Interviewer: A histidine on the target's final strand meets both a strand and a helix of the starting minibinder. What are the two proteins?

The target is sulfurtransferase complex subunit TusC, from Echinimonadaceae: MVLIWSTQSPIGDVAARETLDAALAFAAYDQAVTLLLSDAGVMQLQSMPNAKQAGAKNMSKLMKALPMYDIDNVYACQTSLSRFSIDTQQCVTPVQTATTDDIHALILGATHVIRV

The binder starts as: SIVDELVRLLSYKFGDNFEKAVDAIKKYIKKGKFKIFLDISSNSITLKIRPIDDDDDDFDDFDDDDKYEIFNFYGMSPKFKYYFIILIQFLIFQ

Designer: That histidine is target H112. The binder's first strand pairs with the target strand carrying it, while the binder's third helix lies across target residues E18 to Y29. All structures and outcomes here are computed, not measured.

Interviewer: Take binder mutations F to Y at position 34, I to V at 36 and F to W at 93. Would this candidate bind better or worse than the start?

Designer: Worse, by prediction. Y34 adds a hydrogen bond to target H112, and V36 keeps the strand paired. W93, however, trades a pocket formed by target V2, F26, Q31 and H112 for Y29 alone. No single mutation can be blamed.

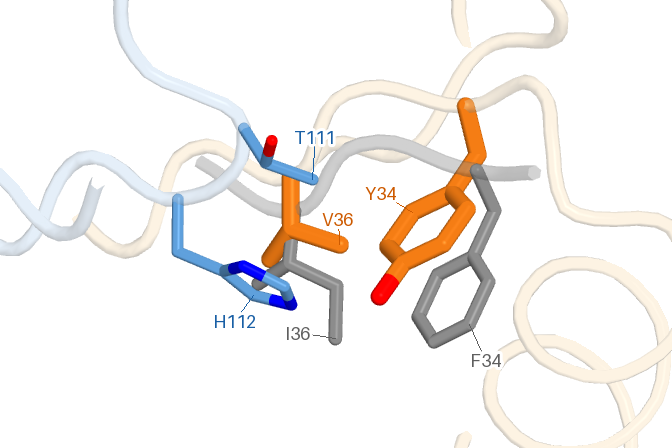
Positions 34 (F to Y) and 36 (I to V) beside target T111 and H112, with old side chains gray, new ones orange and target residues blue. Here and below, any dashes link polar atoms that lie close in one sampled model; the text goes by what most predictions agree on, which may be fewer bonds.

Interviewer: Sort D to G at position 60: stronger, weaker or no change?

Designer: No real predicted change. Glycine gives up most of the contact with target L108, suggesting that contact matters little. The start remains the running best.

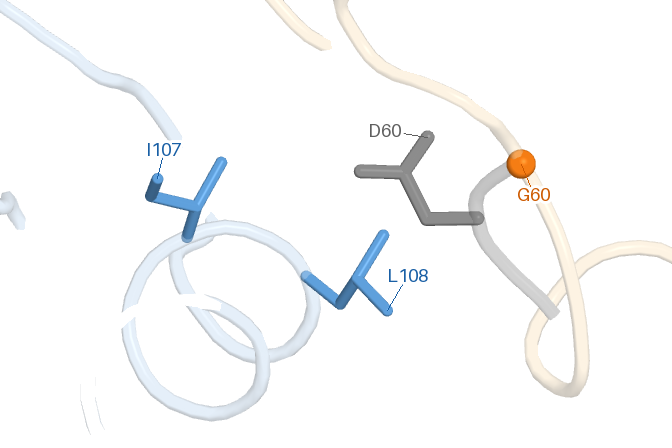
D to G at position 60, near target I107 and L108.

Interviewer: Do F to W at position 34, F to L at 37 and D to T at 39 raise binding?

Designer: They don't; predicted binding falls sharply, and no reliable pose emerges. The old residues touch target H112, V113 and R115, and threonine cannot reproduce D39's salt bridge to R115, which may contribute.

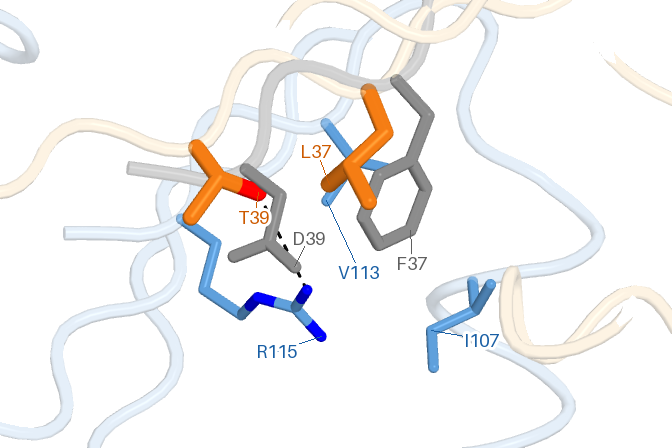
Positions 37 (F to L) and 39 (D to T), with target I107, V113 and R115.

Interviewer: Is F to R at position 93 better or worse?

Designer: Better in the prediction, so it becomes the running best. Arginine leaves the pocket beside target F26 and lies against Y29, while binder I92 reaches target F26 and binder I85 reaches target A22. The helix may settle differently, but tryptophan also moved to Y29, so that move alone may not explain the gain.

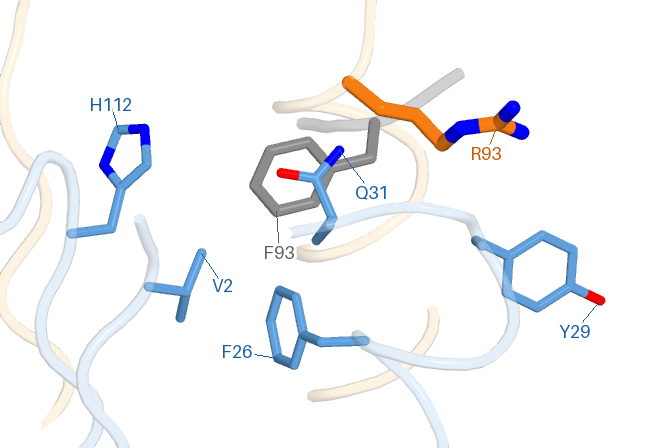
F to R at position 93, with target V2, F26, Y29, Q31 and H112.

Interviewer: Which bin for F to Y at position 34, K to S at 35, I to V at 36 and I to F at 40?

Designer: Much weaker, as modelled, with no trustworthy pose. Serine is probably too short to replace K35's hydrogen bonds to the backbone of target I107, L108 and A110, and phenylalanine may crowd target V116.

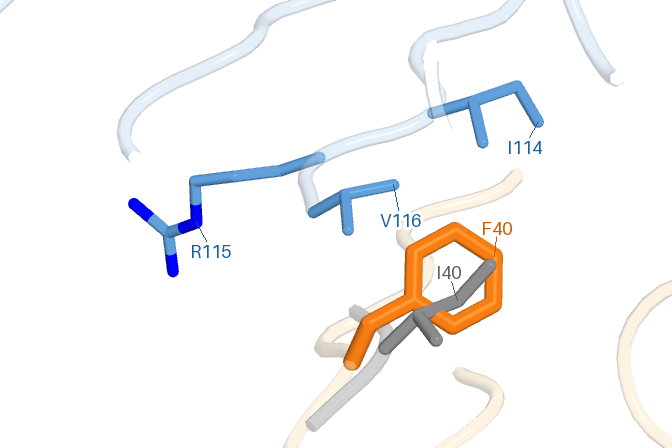
I to F at position 40, laid onto the earlier pose, near target I114, R115 and V116.

Interviewer: Do I to R at position 2, Q to A at 89 and I to T at 92 raise binding?

Designer: They are predicted to, and all three carry forward. A89 keeps touching target F26 and Y29, and its backbone hydrogen-bonds to Q31. T92 hydrogen-bonds to target Q31 and H112, as isoleucine's side chain cannot. Smaller residues plausibly let the helix nestle closer. Position 2 has no consistent contact before or after.

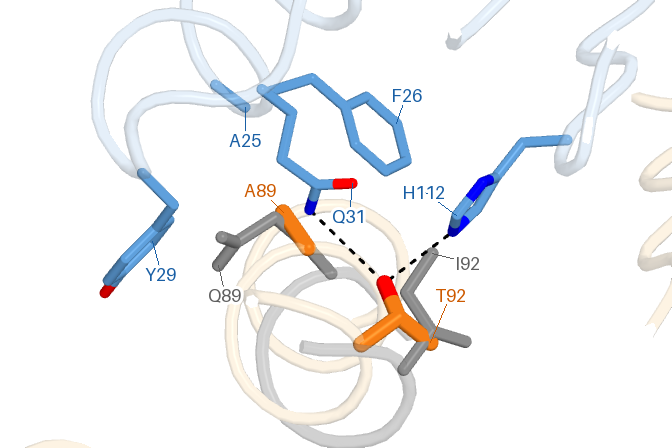
Positions 89 (Q to A) and 92 (I to T), facing target F26, Y29, Q31 and H112.

Interviewer: Better or worse with K to M at position 35, L to Y at 38, D to S at 39 and F to A at 59?

Designer: Far worse, the prediction says. M35 loses lysine's hydrogen bonds, S39 loses the salt bridge to target R115, and Y38 loses backbone pairing with target V113. The pose shifts, bringing M35 and A59 against target W5. Those polar links may hold the strand in register.

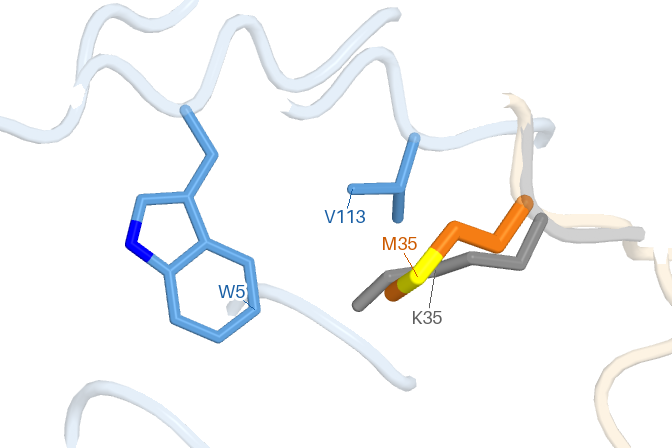
K to M at position 35, with the old binder laid onto the new pose, by target W5 and V113.

Interviewer: Sort I to M at position 36, K to R at 81 and R to I at 93.

Designer: A weaker predicted binder. M36 and I93 keep their predecessors' contacts, and R81 bridges to target D13 as well as E18. Yet binder I86 and I88 lose target A25 and F26, so looser helix packing may outweigh the extra salt bridge.

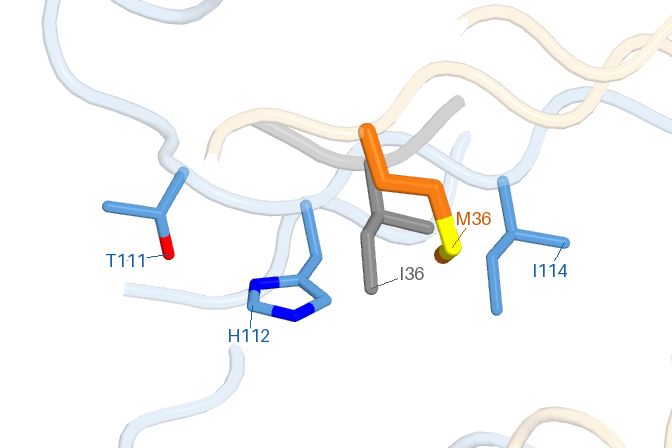
I to M at position 36, near target T111, H112 and I114.

Interviewer: Does I to R at position 36 raise binding?

Designer: It doesn't; the computed drop is large, with no dependable pose. I36 rests against target H112 while its backbone pairs with T111 and V113. A long, charged side chain probably fits poorly there.

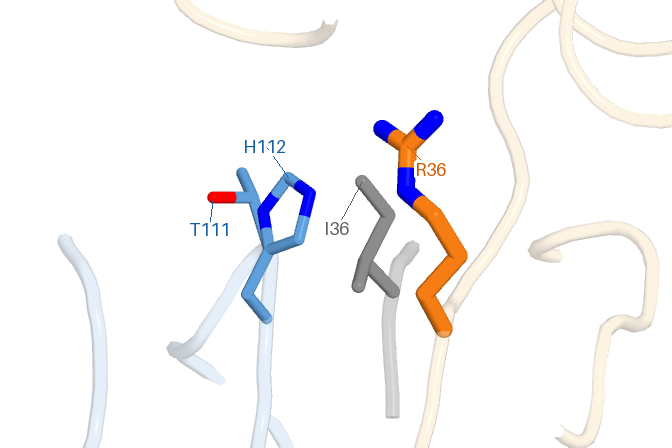
I to R at position 36, beside target T111 and H112.

Interviewer: How do I to Q at position 36, I to M at 40, Y to R at 82 and A to Y at 89 compare with the running best?

Designer: They are predicted far worse. The strand stays paired, R82 forms a salt bridge with target D21, and Y89 enters the pocket beside target F26. But binder F34, I85 and I88 lose their packing, perhaps because tyrosine props the helix away.

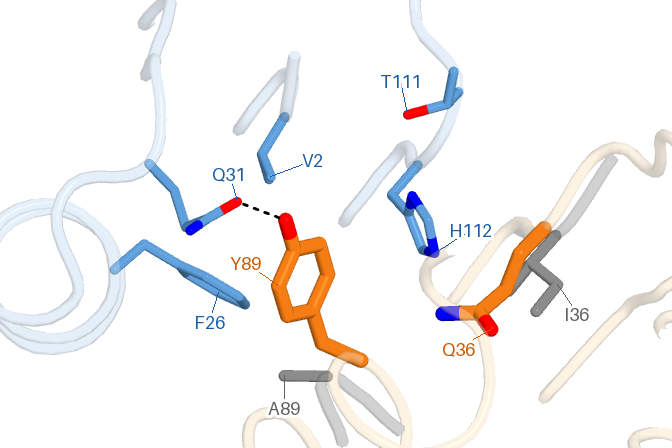
Positions 89 (A to Y) and 36 (I to Q), with the old binder laid onto the new pose, near target F26, Q31 and H112.

Interviewer: Which bin for K to V at position 35, D to F at 57, D to V at 58 and A to Y at 89?

Designer: Much weaker, by prediction. V35 cannot make lysine's hydrogen bonds, and positions 57 and 58 lose their faint contact with target L108. Y89 fills the same pocket, and binder F34 and I85 again lose their packing, which strengthens the suspicion of crowding.

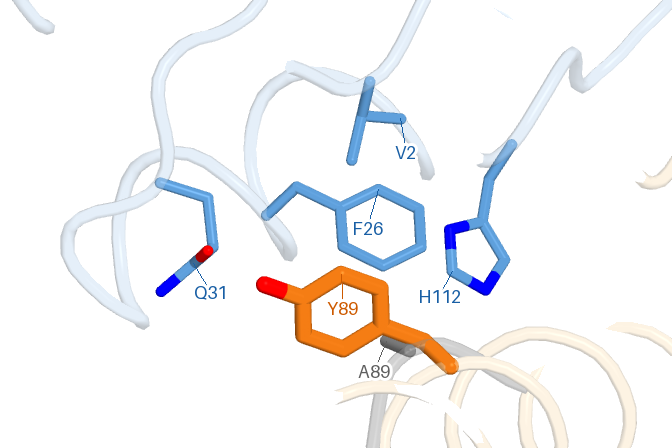
A to Y at position 89, with the old binder laid onto the new pose, among target V2, F26, Q31 and H112.

Interviewer: Does F to I at position 90 raise binding?

Designer: It doesn't; predicted binding is flat. Both side chains rest on target Y29, so a ring seems unnecessary. The running best keeps F90.

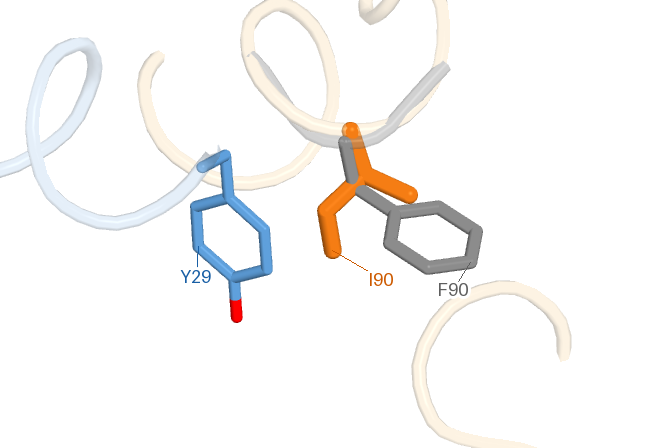
F to I at position 90, against target Y29.

Interviewer: Better or worse with I to Q at position 40, D to L at 58 and K to Y at 81?

Designer: Worse, as computed. Q40 loses both the packing on target V116 and the backbone bond to R115. Y81 forfeits the salt bridge to target E18, L58 finds no partner, and the pose shifts.

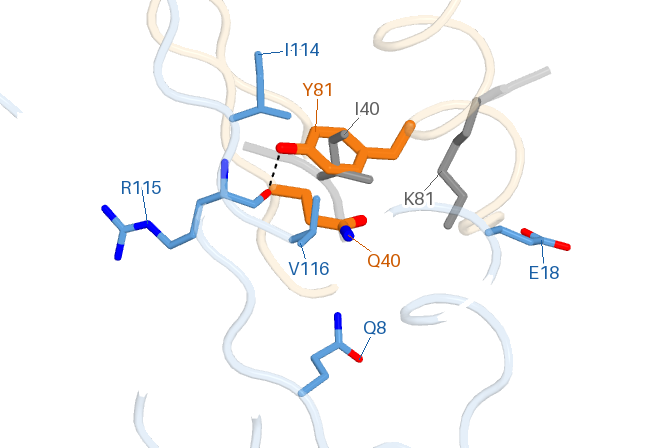
Positions 40 (I to Q) and 81 (K to Y), near target E18, R115 and V116.

Interviewer: Sort I to L at position 36, F to V at 37, I to V at 40 and F to A at 90.

Designer: Predicted weaker. L36, V40 and A90 keep their partners, but V37 no longer reaches target R115. Three side chains shrink, so the interface probably buries less surface.

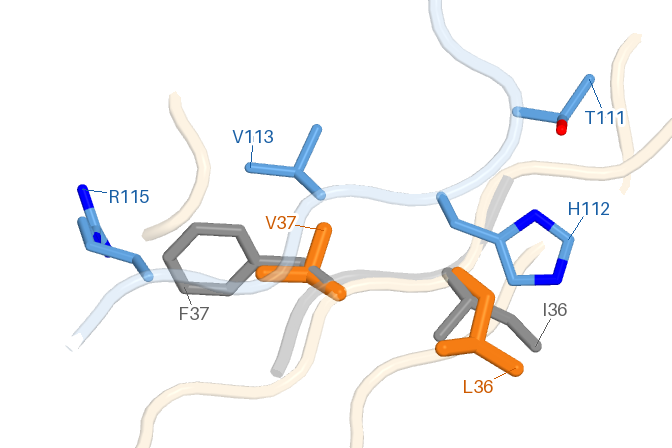
Positions 36 (I to L) and 37 (F to V), along target T111, H112, V113 and R115.

Interviewer: Do I to L at position 36, S to G at 41, P to S at 78 and I to F at 85 raise binding?

Designer: They do in the prediction, giving a new running best. S78 hydrogen-bonds to target E18, which proline only grazed, and F85 covers target D21 as well as A22. L36 keeps its backbone pairing but no longer packs against target H112, and G41 makes no lasting contact. The helix mutations are the likelier contributors, though neither is isolated.

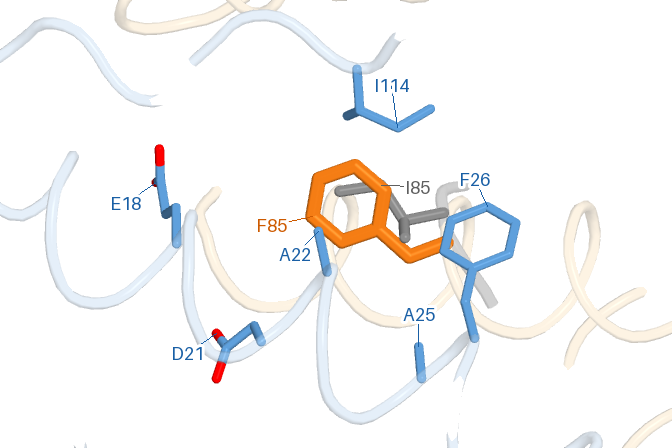
I to F at position 85, near target E18, D21 and A22.

Interviewer: Better or worse with F to N at position 34, F to E at 59, F to Y at 85 and R to L at 93?

Designer: Worse, by prediction. Y85 adds a hydrogen bond to target E18, L93 stays on target Y29, and E59 brushes target L108. But N34 scarcely reaches target H112, and binder A89 loses its bond to target Q31; those losses may dominate.

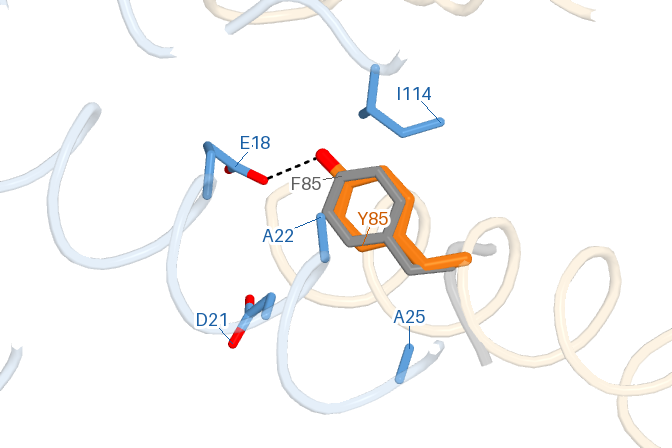
F to Y at position 85, beside target E18, D21 and A22.

Interviewer: Which design is best overall?

Designer: The one carrying R2, L36, G41, S78, F85, A89, T92 and R93. It is predicted to bind far better than the start, with a confidently modelled interface.

Its sequence is: SRVDELVRLLSYKFGDNFEKAVDAIKKYIKKGKFKLFLDIGSNSITLKIRPIDDDDDDFDDFDDDDKYEIFNFYGMSSKFKYYFFILIAFLTRQ

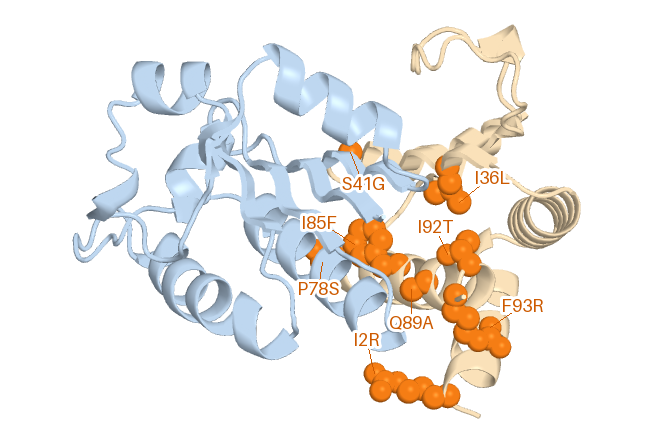
The final complex, with the target pale blue, the binder pale orange and side chains that differ from the start as orange spheres.

Interviewer: What does this target want from a binder?

Designer: The predictions favor a strand paired with target T111 to R115. That strand carries hydrophobic residues at 36, 38 and 40, phenylalanines at 34 and 37, lysine at 35 for the target backbone around I107, and aspartate at 39 for target R115.

On the helix, they favor S78 and K81 facing target E18, F85 over target D21 and A22, a small residue at 89, threonine at 92 for target Q31 and H112, and arginine at 93 against target Y29. Positions 60 and 90 tolerate some change.

They disfavor arginine at 36 and, less certainly because these mutations come in groups, tyrosine at 89, polar residues at 40, and losing K35 or D39.